# Fitting an antibody to a helix-turn-helix domain

A tyrosine on one of the target's helices sits where the two chains of an antibody meet, touched by heavy and light alike. The target is a helix-turn-helix domain protein, and the binder is an antibody Fv. The structures and binding effects described here may be plausible, but all are computed and none is measured.

Target sequence: MLGGDRLKFLRIYHSLTQKHMAECLGCSTRWIKGIERCEVIPTEKMYHDWLDCCYGLLKPREEKKTSKKAKVKNNSVKQ

Starting design: VH: QVQLQQSGAELVKPGASVKLSCKASGYTSTGFQSYWVKQRPGQGLEWIGEIVSEIDYINFNEKFKSKATLTVDKSSSTAYMQLSSLTSEDSAVYYCTRLDDSVYWGQGTLVTVSA VL: DIQMTQSPASLSVSVGETVTITCRASENINKRLAWYQQKQGKSPQLLVYAASNLADGVPSRFSGSGSGTQYSLKINSLQSEDFGSYYCQHTFSNPRTFGGGTKLEIK

A model of the two together, with the target as the first chain:
Amino acid sequence: MLGGDRLKFLRIYHSLTQKHMAECLGCSTRWIKGIERCEVIPTEKMYHDWLDCCYGLLKPREEKKTSKKAKVKNNSVKQ
Amino acid sequence: QVQLQQSGAELVKPGASVKLSCKASGYTSTGFQSYWVKQRPGQGLEWIGEIVSEIDYINFNEKFKSKATLTVDKSSSTAYMQLSSLTSEDSAVYYCTRLDDSVYWGQGTLVTVSA
Amino acid sequence: DIQMTQSPASLSVSVGETVTITCRASENINKRLAWYQQKQGKSPQLLVYAASNLADGVPSRFSGSGSGTQYSLKINSLQSEDFGSYYCQHTFSNPRTFGGGTKLEIK
């Protein structure tokens, strides 16, 4: 298993943001930062998902509906 | 620091096969993220294919898909590329790489195919 | 396949000059681009990754920039050790194609 510093290099080498990686793994960016700082050891699944994400085998999930309803409601305030 | 040592020069006949090796030394992770590159004399770089053994991922430039086979031996930290059905077009220097905290390159292996 | 068009093919310059090498991708590669230096008779070495990140040990006179389809490598105040060949490579998709190269020669 690659260490967190090498996982960080691999993410940056592929021009992926921490947000993109978090969305691929289905976790928060706090987890991504903890892994890259070597404060948290990723599970075997998170590690493989990290590699899959870097090589285009795993894409971010699209979150389509709940956030959009909140934004639409705020926009109806009429500016 | 990772060092990559490639196998020695090869002089082979058309139609033969050759297996090139690329051994990593120094501290190396258990993962293998590597690719291979062809460079004909006085010419540019051609990407052949890549292997990421931890996720069972191997991918090739279509031009090389029937020419090259990539494998790894994790116990010896060695990557291999076999080139089959050699022709004079295969005469080149072949580089291996390894992704770790940077992209590391081997010294290259010269393959000469002559009748 | 994504083609990488690199220019110029060769360049003759003096020590102390500033040079810019460009690389155009046939489609958007979203900054998934690396630059390599190859000195005569040596293996390539990584200079820049993800369009603008300098590899460890690369002098700050090197810089990478660009987005979309247009990318550049800039070398400020050229030094004698900077002569050689330079290649871009996209890492966006398979195959991870190299540019044709730029040979940088002493004038």

Numbering runs sequentially along each chain, without an antibody numbering scheme. The shared tyrosine is target Y13, which initially meets heavy L99 and V103 and light Y49 and T91. Nearby, target R6 forms a salt bridge with heavy D100, while heavy CDR-H2 covers a second helix, from target Y47 to Y55. Each candidate is built on the best design so far, called the parent.

## Heavy S to I at position 29 and T to Y at 30; light K to Y at 31 and N to I at 53

These mutations leave the binder's predicted hold on the target far looser than the parent's, and the candidate is discarded.

In the parent, heavy T30 in CDR-H1 and light K31 in CDR-L1 hydrogen bond to target M1 and S15. Heavy S29 grazes target L2 and R6, and light N53 grazes target I12. All the replacements are more hydrophobic, which may suit these partly polar edges poorly, but the candidate has no reliable pose in which to check.

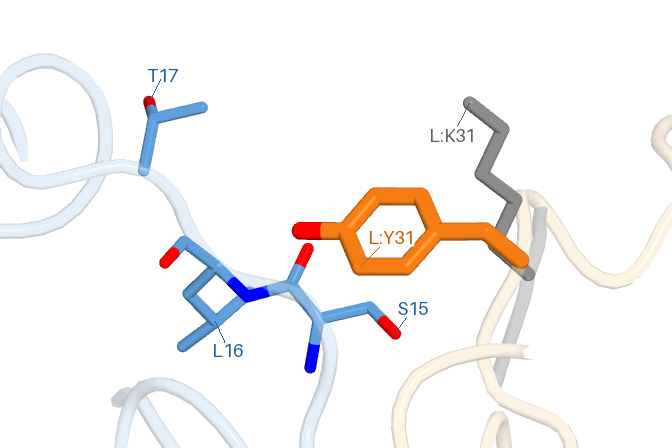
Light K to Y at position 31, overlaid on the parent's pose near target S15, L16 and T17, with the old side chain gray, the new one orange and the target's residues blue. Only one of the repeated predictions is pictured each time, with dashes for its possible hydrogen bonds; the text goes by what most predictions agree on, which may be fewer bonds.

## Heavy S to G at position 29, D to G at 100 and S to I at 102

The modeling suggests that this trio greatly loosens binding relative to the parent, which stays in place.

Glycine at heavy 100 in CDR-H3 cannot keep the salt bridge to target R6. The two serines only skim the target, heavy S29 at L2 and R6 and heavy S102 at F9. Glycines can also make loops more flexible, but with no dependable pose, no single mutation can be blamed.

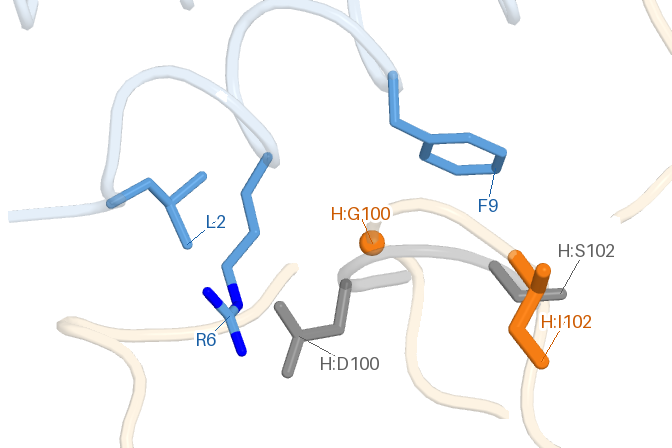
Heavy D to G at position 100 and S to I at 102, overlaid on the parent's pose near target L2, R6 and F9.

## Light R to K at position 32

With lysine at this CDR-L1 position, binding is presumably enhanced, and the candidate becomes the parent.

Like the arginine, light K32 hydrogen bonds to the backbone of target H14 and rests against S15. It gives up close packing with target H14 and reaches Q79, while heavy I55 picks up target D52. Lysine keeps the positive charge on a slimmer tip, which may fit more easily at the end of this helix.

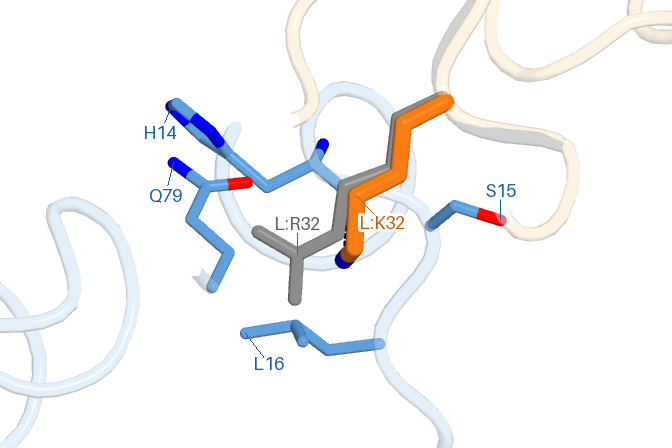
Light R to K at position 32, with the old binder overlaid on the new pose, beside target H14, S15, L16 and Q79.

## Heavy T to S at position 30, G to L at 31 and I to M at 58; light N to P at 94

This candidate's predicted binding falls far short of the parent's, so it is dropped.

Heavy S30 lacks the threonine's hydrogen bond to the target M1 backbone and only brushes Y47. Heavy L31, heavy M58 and light P94 find no stable partners where their predecessors made glancing contacts. The pose shifts, separating heavy E54 from target Y47 and heavy E50 from target Y55. A weakened grip on that helix is a plausible cause.

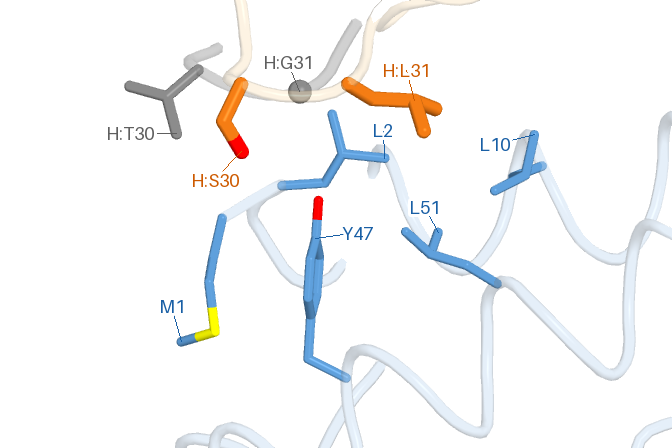
Heavy T to S at position 30 and G to L at 31, with target M1, L2, L10, Y47 and L51.

## Heavy E to D at position 54 and S to T at 102; light T to I at 91 and R to K at 96

These mutations leave the predicted hold tighter than the parent's, and all four are carried forward.

In CDR-H2, the shorter heavy D54 keeps the hydrogen bond to target Y47 and its own backbone's bond to H48, but lets go of L51. In CDR-L3, light I91 extends the threonine's contact with target Y13 to include H14, and a nonpolar side chain plausibly suits those rings. Heavy T102 and light K96 remain marginal, and light K32 loses target Q79. No mutation is isolated, so the credit is shared.

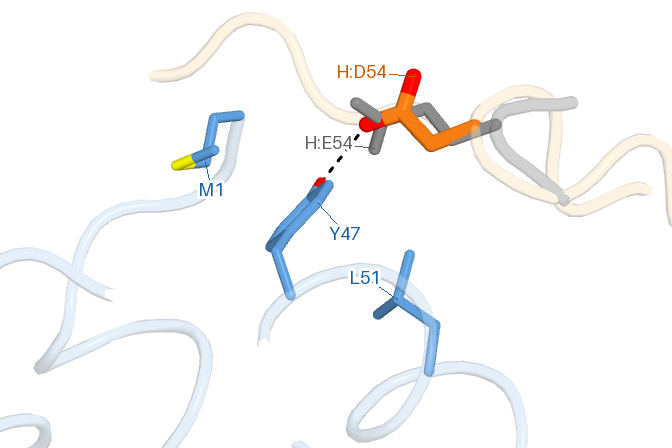
Heavy E to D at position 54, with target M1, Y47 and L51.

## Heavy T to A at position 28

The modeled complex suggests that alanine here makes little difference to binding, and the parent is kept. Neither side chain at this CDR-H1 position holds a lasting contact with the target, so there seems to be little to lose or gain.

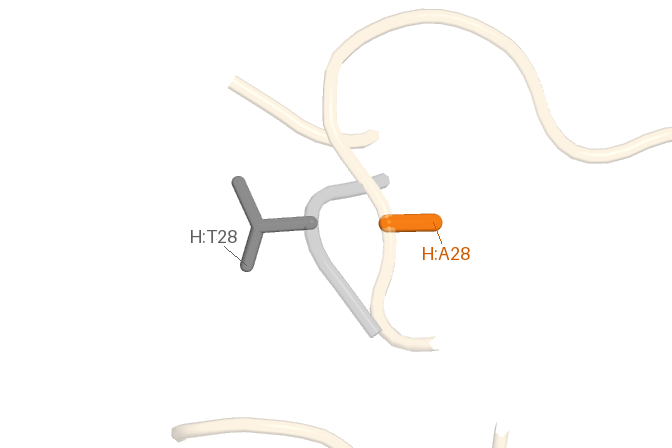
Heavy T to A at position 28, with the old binder overlaid on the new pose and no target residue close enough to draw.

## Heavy G to S at position 31, Q to V at 33 and D to G at 100

With these mutations applied, binding is expected to improve, and the candidate takes over as parent.

Where glycine only hovered, heavy S31 hydrogen bonds to target Y47 and the M1 backbone and nestles against L2. It replaces heavy T30 as the partner of target M1. Heavy V33 keeps the glutamine's contact with target Y55, now through a compact nonpolar side chain.

Heavy G100 gives up the salt bridge to target R6, and heavy D101 also loses its packing there. Meanwhile the heavy Y27 backbone bonds to target R6, and heavy L99 and light L46 close in on target F9. The salt bridge is apparently dispensable in this setting, although the same glycine appeared in the second candidate with a very different result.

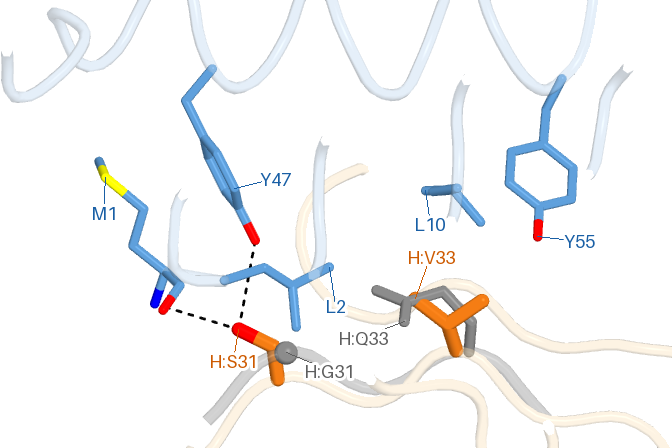
Heavy G to S at position 31 and Q to V at 33, with target M1, L2, L10, Y47 and Y55.

## Heavy Y to Q at position 27

The glutamine candidate's computed binding roughly matches the parent's, so tyrosine stays. The ring's contact with target R6 disappears, but the hydrogen bond survives because it comes from the binder's backbone. The ring of this CDR-H1 residue therefore seems to add little.

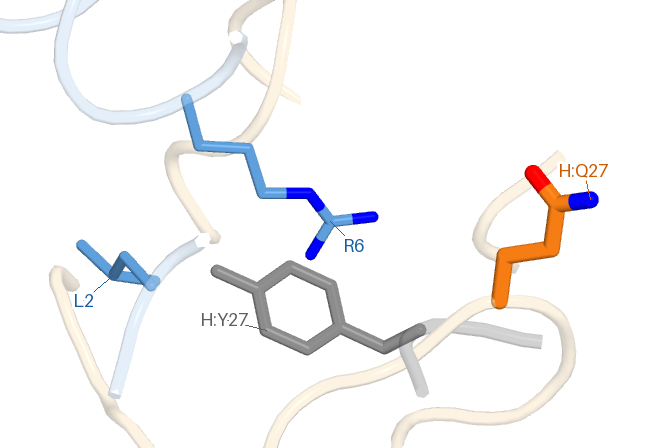
Heavy Y to Q at position 27, with target L2 and R6.

## Heavy S to I at position 31, I to Q at 55 and D to A at 101

This set leaves the modeled hold much looser than the parent's and is not kept.

Heavy I31 leans on target Y47 and H48 but has no hydroxyl to make the serine's hydrogen bonds. Heavy Q55 bonds to target D52 at the expense of the isoleucine's packing across H48, L51 and D52. Heavy A101 moves closer to target R6. The pose shifts, taking heavy Y27 off target R6 and heavy V52 off target Y55. Reversing the polar and nonpolar roles of heavy 31 and 55 may mismatch both.

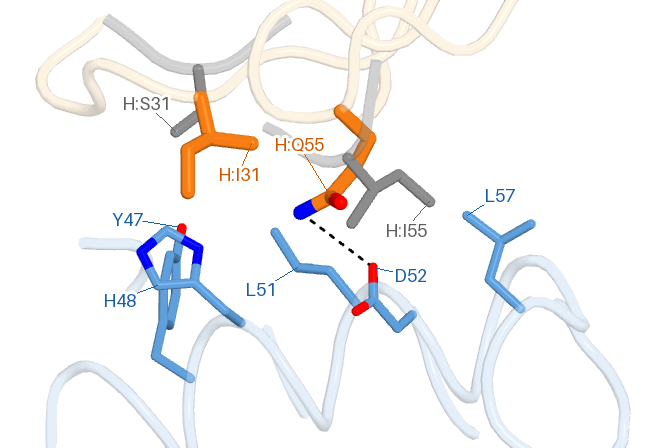
Heavy S to I at position 31 and I to Q at 55, with the old binder overlaid on the new pose, near target Y47, H48, L51, D52 and L57.

## Heavy D to H at position 54 and G to W at 100; light Y to F at 49

The modeled complex suggests that these mutations loosen binding sharply, so the parent stands.

Heavy H54 leaves target Y47 to lie against H48 and L51 and bond to D52. Heavy W100 presses on target L2 and R6, while heavy S31 loses the former and heavy Y27 the latter. Light F49, in the framework, still covers target F9, I12 and Y13. Other contacts appear, including heavy L99 with target L10, but the larger side chains may displace more useful ones.

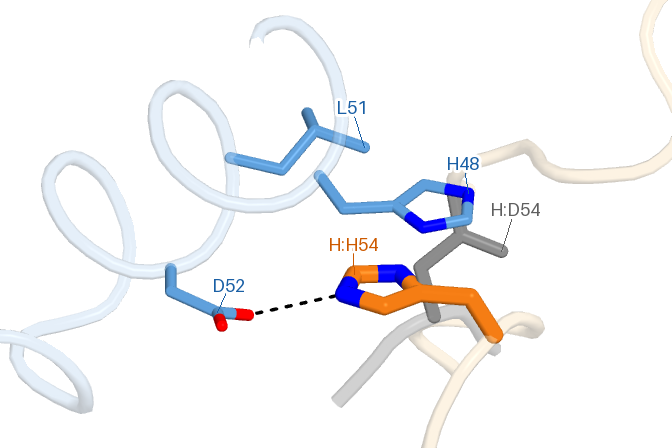
Heavy D to H at position 54, with the old binder overlaid on the new pose, near target H48, L51 and D52.

## Heavy T to S at position 102

With serine restored in CDR-H3, binding is presumably maintained, and the parent keeps its threonine. Both residues merely brush target F9. The heavy Y27 bond to target R6 and the heavy V33 contact with target Y55 drop out, so neither appears essential.

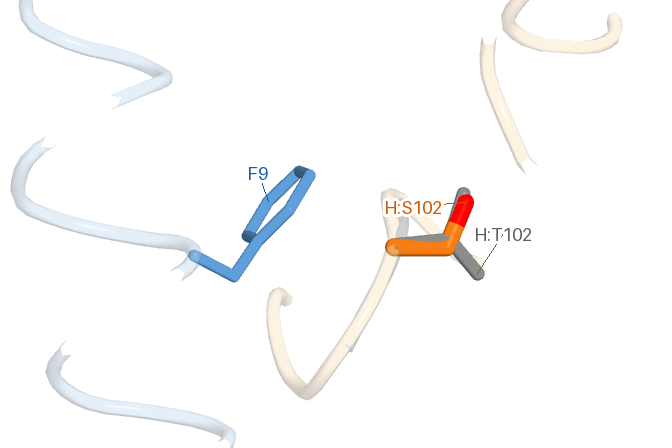
Heavy T to S at position 102, beside target F9.

## Heavy T to G at position 102; light K to N at 31 and I to K at 91

In the prediction, this candidate greatly underperforms the parent and is set aside.

Heavy G102 and light N31 stay as peripheral as the residues they replace. Light K91 keeps target Y13 and H14, reaches S15 and bonds to the Y13 backbone. Elsewhere, light L46 loses target F9 and heavy Y27 loses its bond to target R6. Putting a charge beside these rings could cost more than a hydrogen bond repays, though lysine is not tested alone.

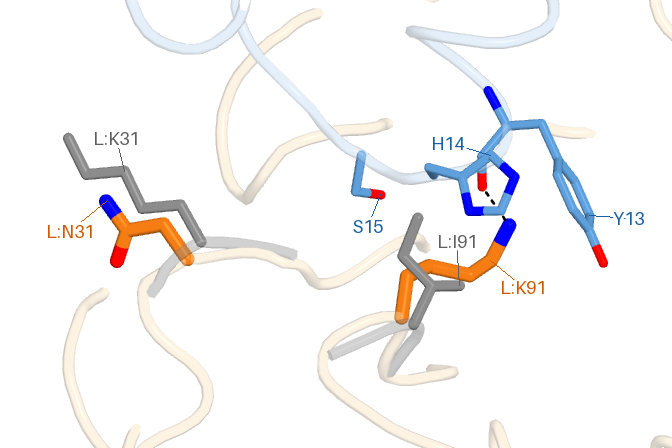
Light I to K at position 91 and K to N at 31, with the old binder overlaid on the new pose, near target Y13, H14 and S15.

## Heavy V to F at position 52; light N to T at 30 and Y to W at 49

These mutations leave the expected hold far weaker than the parent's, and none is adopted.

In the parent, heavy V52 sits against target Y55 and light Y49 spans target F9, I12 and Y13, while light N30 just skims target S15. Larger rings could crowd both packed spots, but the candidate's pose is too uncertain to confirm that.

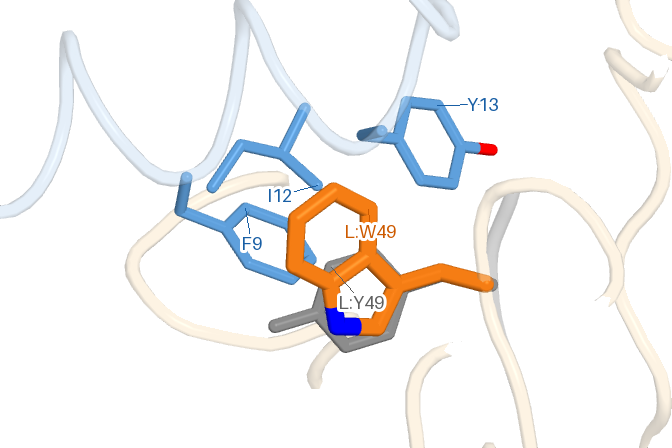
Light Y to W at position 49, overlaid on the parent's pose near target F9, I12 and Y13.

## Heavy S to G at position 31 and T to S at 102; light K to Y at 32 and S to N at 93

The modeled complex points to much looser binding with this combination, so the parent remains.

Heavy G31 forfeits the serine's hydrogen bonds, although heavy T30 recovers the one to target M1. Light Y32 lies against target H14 and S15 without the lysine's bond to the H14 backbone. Light N93 only grazes target K78, and heavy S102 was neutral alone. New packing against target L10, from heavy V33 and L99, apparently cannot offset the lost polar contacts.

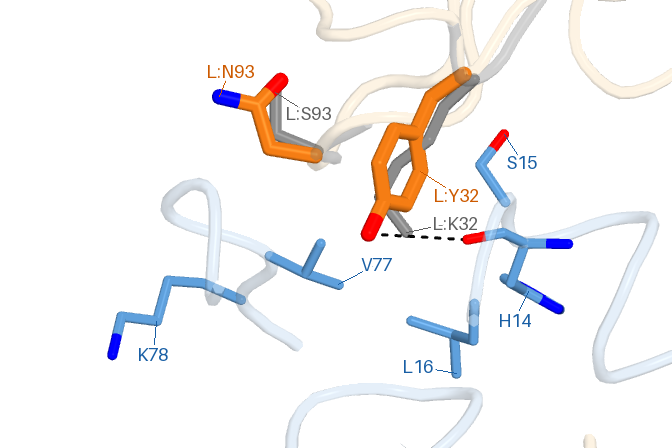
Light K to Y at position 32 and S to N at 93, with target H14, S15, L16, V77 and K78.

## Heavy Y to F at position 27 and L to G at 99; light K to R at 32

With this trio applied, binding is presumably much reduced, and the parent is retained.

No trustworthy pose emerges. Heavy 27, beside target R6, has already tolerated glutamine, while light R32 undoes an earlier gain at target H14. Glycine at heavy 99 removes the CDR-H3 leucine lying against target F9 and Y13, which makes it a likely contributor.

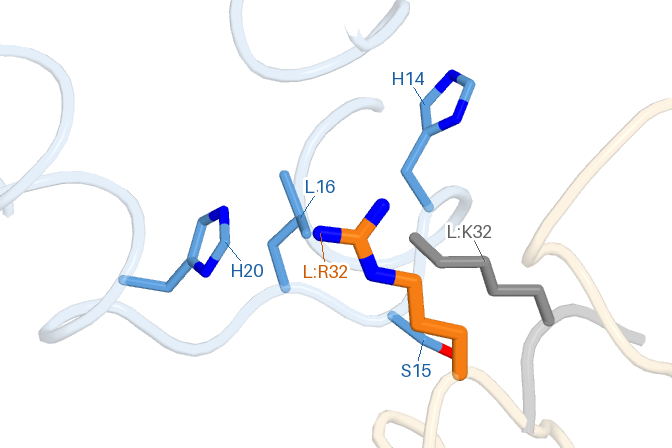
Light K to R at position 32, with target H14, S15, L16 and H20.

## What this target wants

The best design is the seventh candidate, predicted to bind far better than the start. Its heavy chain carries G to S at position 31, Q to V at 33, E to D at 54, D to G at 100 and S to T at 102. Its light chain carries R to K at 32, T to I at 91 and R to K at 96.

Final design: VH: QVQLQQSGAELVKPGASVKLSCKASGYTSTSFVSYWVKQRPGQGLEWIGEIVSDIDYINFNEKFKSKATLTVDKSSSTAYMQLSSLTSEDSAVYYCTRLGDTVYWGQGTLVTVSA VL: DIQMTQSPASLSVSVGETVTITCRASENINKKLAWYQQKQGKSPQLLVYAASNLADGVPSRFSGSGSGTQYSLKINSLQSEDFGSYYCQHIFSNPKTFGGGTKLEIK

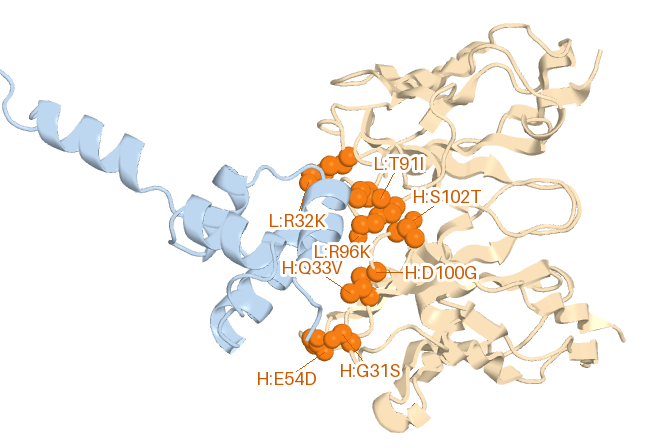
The whole final complex, with the target pale blue, the binder pale orange and side chains that differ from the start as orange spheres.

The predictions favor hydrophobic cover on two helices. Heavy L99 and V103, with light L46, Y49, A50 and I91, enclose target F9, I12, Y13 and H14. Heavy V33, V52, I55 and Y57, together with heavy E50, cover the stretch from target H48 to L57, most of them meeting Y55.

Around these patches, the models prefer well-placed polar groups: a small hydroxyl at heavy 31 for target M1 and Y47, a short acid at heavy 54 for target Y47, and lysine at light 32 for the target H14 backbone. Only the lysine's predicted benefit is isolated. Heavy 27, 28 and 102 tolerate the single substitutions tried, and target R6 does not appear to need a salt bridge.

The predictions caution against bulky residues at heavy 31, 52, 54 and 100, tryptophan at light 49, a charge at light 91, and giving up the nonpolar side chains at heavy 55 and 99. Each warning comes from a group of mutations, so it marks a suspect without proving a cause.